The starting design is a 65-residue minibinder with three helices, and the model cannot place it with confidence on its target, a PilZ domain-containing protein from Acidobacteriota. Every structure here is predicted, and all binding outcomes are inferred from those predictions rather than measured.

Target sequence: MDGGQNERRRYTRLSTSGKPYEVAFQIHDRLVTNARLANLSAGGCGLEVQMVDAWDMDAGSVLDNLCIMHPDLPCVPLQGTVVRVLGKVPGKTSGYVLAGLEFTLITPFIQELIQAHVETRCPL

Starting sequence: SVKRKSEPEWVKLFKKFPSDFYAFLRGIRRLANQFKANPSKESAKLIERLDIFIEVYERIDREHA

Predicted structure:
Amino acid sequence: MDGGQNERRRYTRLSTSGKPYEVAFQIHDRLVTNARLANLSAGGCGLEVQMVDAWDMDAGSVLDNLCIMHPDLPCVPLQGTVVRVLGKVPGKTSGYVLAGLEFTLITPFIQELIQAHVETRCPL
Amino acid sequence: SVKRKSEPEWVKLFKKFPSDFYAFLRGIRRLANQFKANPSKESAKLIERLDIFIEVYERIDREHA
Repeated sequence: MDGGQNERRRYTRLSTSGKPYEVAFQIHDRLVTNARLANLSAGGCGLEVQMVDAWDMDAGSVLDNLCIMHPDLPCVPLQGTVVRVLGKVPGKTSGYVLAGLEFTLITPFIQELIQAHVETRCPL
Repeated sequence: SVKRKSEPEWVKLFKKFPSDFYAFLRGIRRLANQFKANPSKESAKLIERLDIFIEVYERIDREHA
């Protein structure tokens, strides 16, 4: 477990790198639509965000209206707080950063939906 | 032969919890409308995906009418 408090409660984490988990979100009212999930759990996720879109993204940043666009998940707006950003290089415009998010304002029902999705795809 | 592939799991859960279903439908409609009121190239793909999900939710609603 490498994330925030909700992830310390042993939520199973699914690796989604290289899979078609598209993500959109708003940061400081700016819309980002070309992000992808690197991993997913009921407590949070990892995002691959293009470097050009991540210039204002730091630990403590709030991401609003975060939508995970996968056909087997409901497309509901979530909110998350960035807990870490890896790979950010000032002035660089190519490549991506890895942003770790802790979900905030998430209901137990949505957490259960995410957990069911994750457990179905990551059999123990 | 595996019947588990006929519906996504989240669809089955929403059938059991209709109040949550309608709350989320209202939420994604509101979000889609916000972007449609001030469209951009960046939001066009998101609007399209939200409309697809709205259509799925509306179809589920009609099946439970």

Each mutant is compared with the baseline, the best design up to that point. Replacements are always in the binder.

With F53→S, in helix 3, predicted affinity rises sharply. The binder now takes a defined position, with S53 lying against target P74 and C75 and hydrogen bonding to the C75 backbone. A small hydroxyl side chain probably lets the helix approach this loop where a phenyl ring would obstruct it. This mutant becomes the baseline.

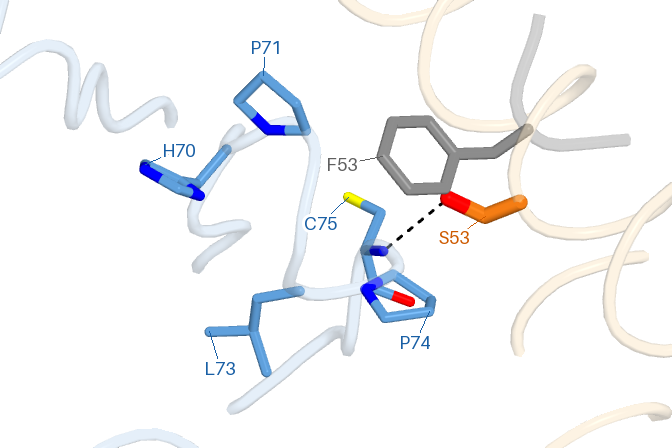
F53→S beside target H70, P71, L73, P74 and C75, with the old side chain gray, the new one orange and target residues blue. The close-ups each come from a single predicted structure, whose polar contacts are dashed; a bond that most other predictions lack is treated as absent in the text.

The pair F14→W/R49→T leaves predicted binding about the same. In helix 1, F14 only grazes target F109, and tryptophan finds no lasting contact. In helix 3, threonine rests on target M69 as arginine does, while binder K16 gains contact with target E112. Neither original side chain appears essential in this setting, and the baseline is kept.

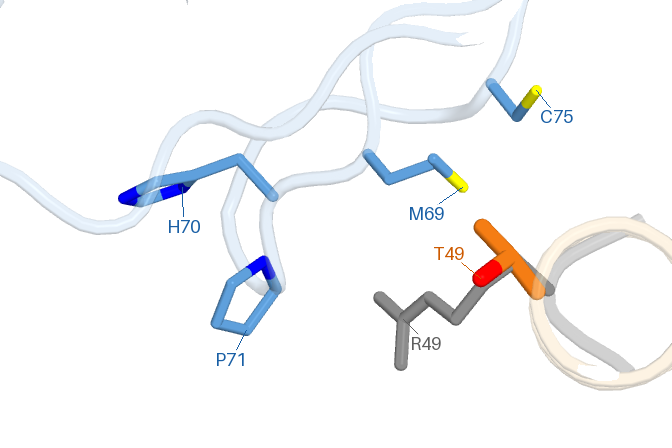
R49→T with target M69, H70, P71 and C75.

F35→A, in helix 2, reduces predicted binding. The phenylalanine covers L31 on a target strand, which alanine does not reach. Binder L50 also loses target C75, although binder F14 and L46 pick up target F109 and L31, respectively. These gains apparently do not make up for the large hydrophobic ring, so F35 stays.

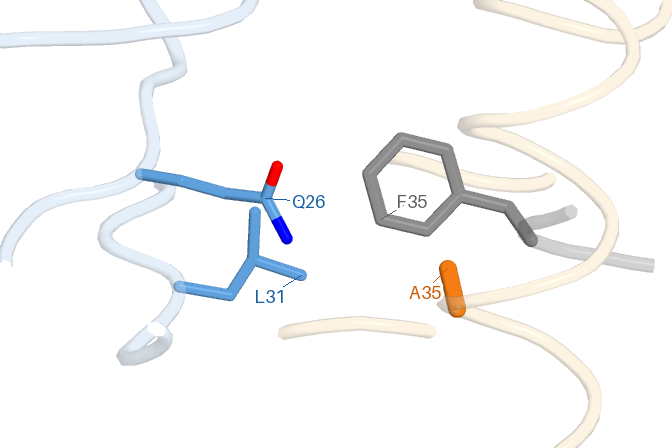
F35→A near target Q26 and L31.

Predicted affinity falls with F21→I, also in helix 2. F21 lies against target F109, whereas isoleucine has no stable partner. Binder E9 and F24 lose target A116 and P77, respectively, while binder L46 gains target M69. The shorter, branched side chain seems unable to stand in for a contact between aromatic rings, and it is dropped.

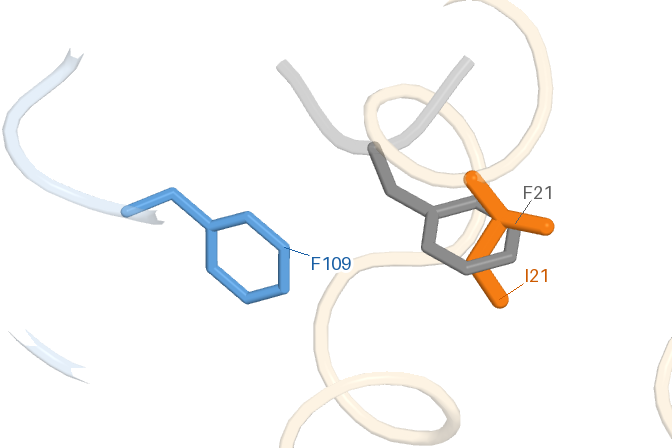
F21→I and target F109.

The mutant I28→M/S43→Q is less likely to bind, by the model. Position 28, in helix 2, shifts from target P77 to V76, and Q43, in helix 3, settles against target L31, which serine only brushes. New contacts form with target T107, T33 and M69, but binder E9, F24 and L31 lose target A116, F109 and P77, respectively. The longer side chains may disturb how the helices sit, though neither can be blamed alone. Both are discarded.

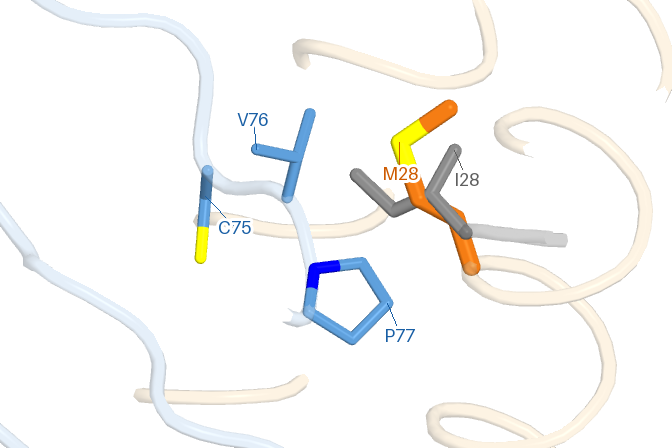
I28→M alongside target C75, V76 and P77.

For F21→L, predicted affinity decreases. Like isoleucine, leucine fails to hold target F109. Binder F17 and F24 lose target P108 and P77, while binder F14 and I28 gain target F109 and V76. Two aliphatic replacements with the same result suggest that hydrophobicity alone is insufficient at position 21, and phenylalanine is retained.

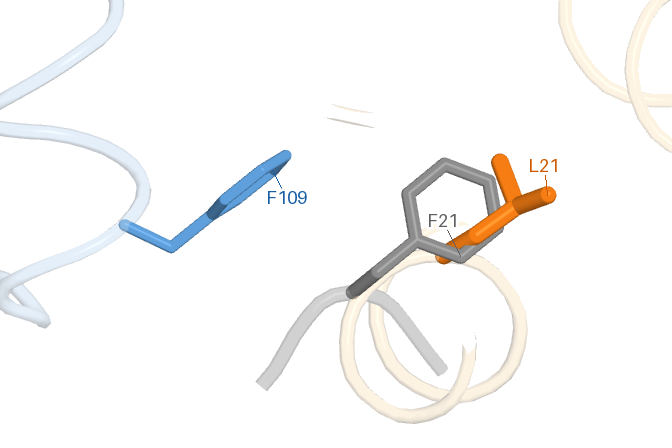
F21→L and target F109.

With L13→Y, in helix 1, predicted affinity falls steeply. L13 nestles among F109, E112 and L113 on a target helix, but with tyrosine the model no longer finds a reliable placement for the binder. The site is probably too tight for a larger, rigid ring with a polar tip. The baseline keeps L13.

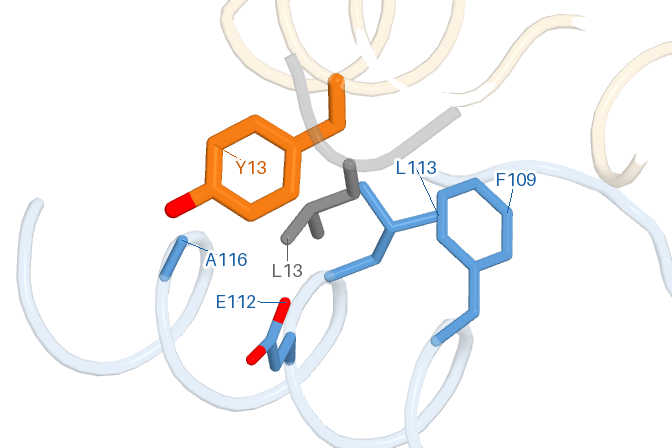
L13→Y among target F109, E112, L113 and A116.

R4→L/W10→M greatly increases predicted affinity. In the N-terminal loop, R4 has no persistent partner, whereas L4 lies on target P74. In helix 1, M10 keeps the tryptophan's contacts with target P74 and L113. Binder S6 gains hydrogen bonds to the backbone of target D72, and binder D20 to that of target F109, although binder F24 loses target P77. Leucine suits the nonpolar proline ring, and flexible methionine may let the helix seat more closely, but their contributions cannot be separated. Both are carried forward.

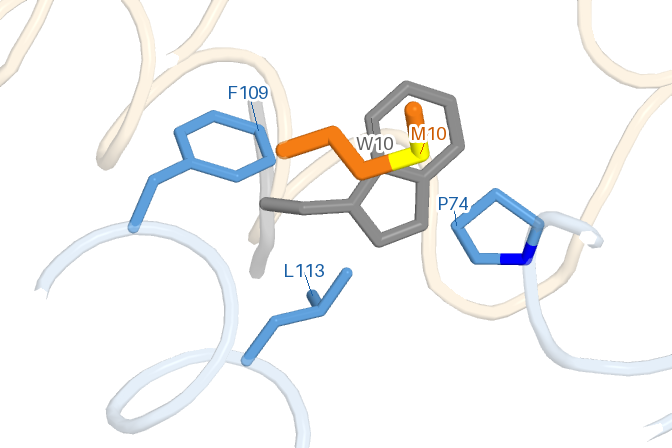
W10→M with target P74, F109 and L113.

Predicted binding is essentially unchanged by L31→M in binder helix 2. Leucine touches target N65 and P77; methionine keeps N65 and trades P77 for C67, while binder F35 gains target Q26. This looks like an even exchange of packing, and the baseline stands.

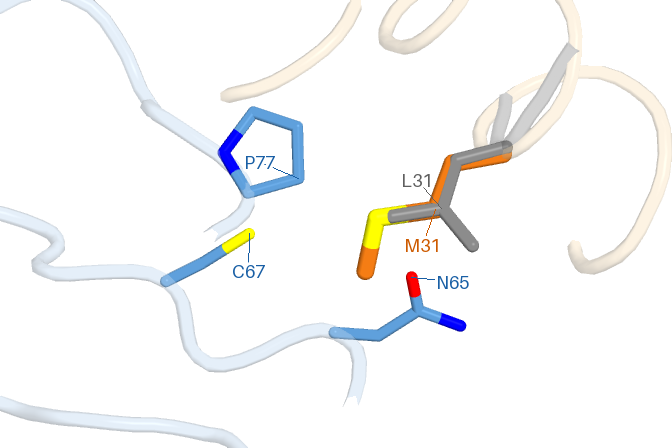
Binder L31→M beside target N65, C67 and P77.

With F24→N, in helix 2, predicted binding is much improved. Phenylalanine contacts target V76, F109 and I110. Asparagine gives up F109, keeps the others and hydrogen bonds to target T107. The likely advantage is that a compact amide satisfies a polar group at the edge of this hydrophobic patch. N24 enters the baseline.

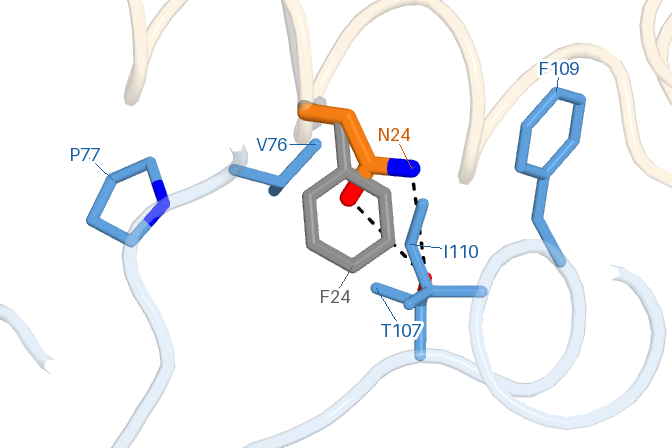
F24→N among target V76, P77, T107, F109 and I110.

The mutant L31→F/Y57→F is about as likely to bind as the baseline, by the model. Binder F31 adds target C67 to the leucine's partners, N65 and P77. In helix 3, F57 keeps the tyrosine's contact with target P74 and extends to V76 and F109, and binder R49 gains a hydrogen bond to the target L73 backbone. The contacts do not explain the lack of improvement, and neither replacement is kept.

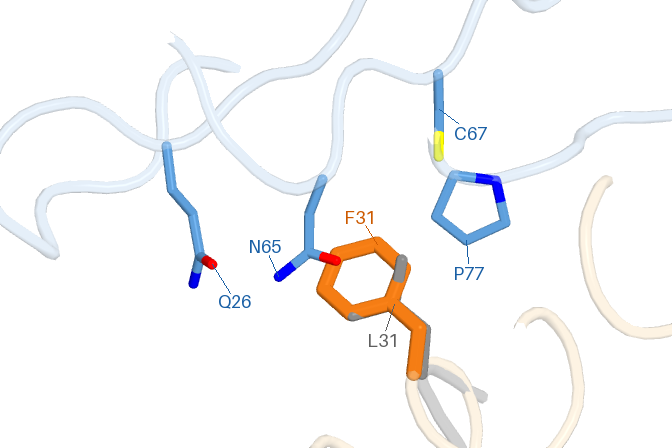
Binder L31→F with target Q26, N65, C67 and P77.

D20→L/R49→W strongly reduces predicted binding. In helix 2, L20 still touches target T107 and F109 but lacks the aspartate's hydrogen bond to the F109 backbone. R49 lies on target M69 and C75 and bonds to the H70 backbone; tryptophan instead bonds to the target I68 backbone and spreads over M69, H70, P71, L73 and P74. Binder K16 and I28 gain contacts, but binder S6 loses its main-chain bond to target D72, and binder E9 and N24 lose target L113 and V76. Lost polar anchoring, a bulky ring displacing the binder, or both could be responsible. The pair is rejected.

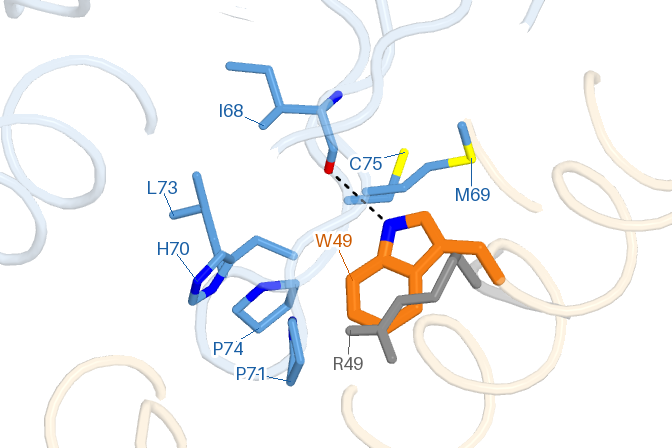
R49→W along target I68, M69, H70, P71, L73, P74 and C75.

F21→Y leaves predicted affinity roughly level. Tyrosine meets target F109 just as phenylalanine does. Together with the isoleucine and leucine mutants, this suggests that the aromatic ring matters and that a hydroxyl is tolerated without benefit. F21 remains.

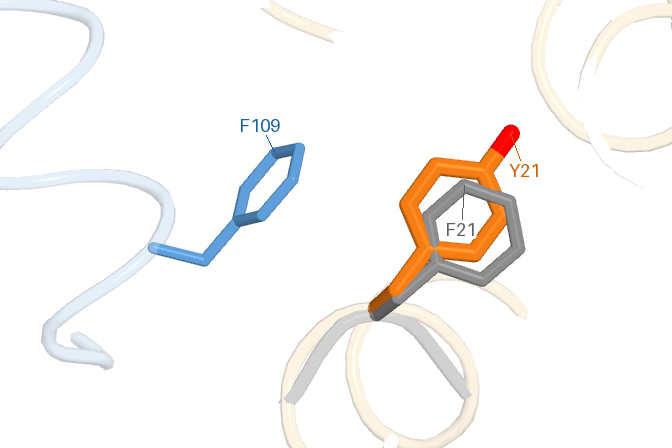
F21→Y and target F109.

Predicted affinity decreases with S53→L. Leucine preserves the contact with target P74 but cannot make the serine's hydrogen bond to the target C75 backbone. Binder S6 gains target P74, and binder R49 gains bonds to the backbone of target I68 and L73. However, binder S6 loses its main-chain bond to target D72, binder N24 its bond to target T107, and binder E9 its contact with target L113. As with phenylalanine, nonpolar bulk seems to suit position 53 poorly, so serine stays.

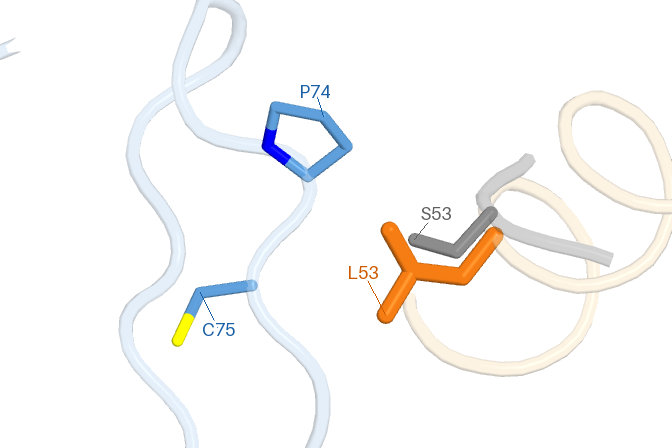
S53→L beside target P74 and C75.

With K45→L, in helix 3, predicted binding is about the same. Lysine forms a salt bridge with target E22, whereas leucine rests against target E22 and M69. The added nonpolar contact may offset the lost charge pair, and the baseline keeps lysine.

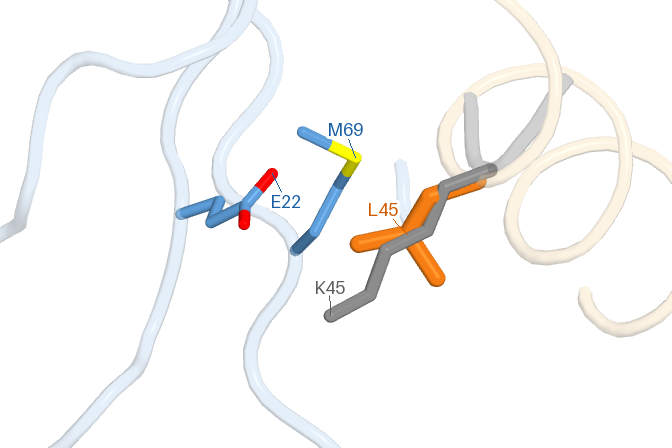
K45→L with target E22 and M69.

F14→W on its own has no appreciable effect on predicted affinity. Either ring only skims target F109, which suggests a peripheral position and agrees with the earlier paired mutant. F14 is retained.

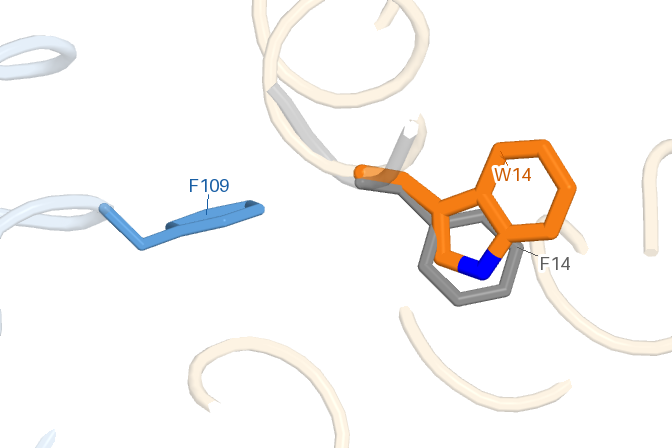
F14→W and target F109.

The best design overall carries R4→L/W10→M/F24→N/F53→S. Its predicted binding is far better than that of the starting design, and its interface is modelled with confidence.

Final sequence: SVKLKSEPEMVKLFKKFPSDFYANLRGIRRLANQFKANPSKESAKLIERLDISIEVYERIDREHA

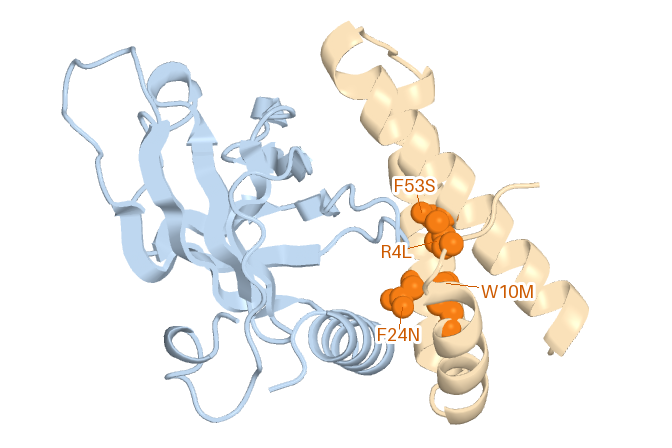
The whole final complex, with the target pale blue, the binder pale orange and the side chains that differ from the start as orange spheres.

The predictions favor a binder that covers both the target loop from M69 to P77 and the target helix bearing F109 and L113, combining close hydrophobic packing with hydrogen bonds. On the binder, they favor a small serine at 53 to reach the target C75 backbone and asparagine at 24 to pair with target T107. The preferred nonpolar residues are leucine at 13 against the target helix, an aromatic ring at 21 against target F109, and phenylalanine over alanine at 35 against target L31. Binder L4 and M10 are favored as a pair around target P74. Binder D20 and R49 both bond to the target backbone and are reasonable to keep, although D20 is never replaced alone and an earlier baseline tolerates threonine at 49.

Binder positions 14, 31, 45 and 57 accept the replacements tried without predicted gain. The predictions disfavor nonpolar bulk at 53, tyrosine at 13, aliphatic side chains at 21, and the pairs D20→L/R49→W and I28→M/S43→Q. Across these mutants, side chains matched to the size and polarity of their site appear to do more for predicted affinity than added contact alone.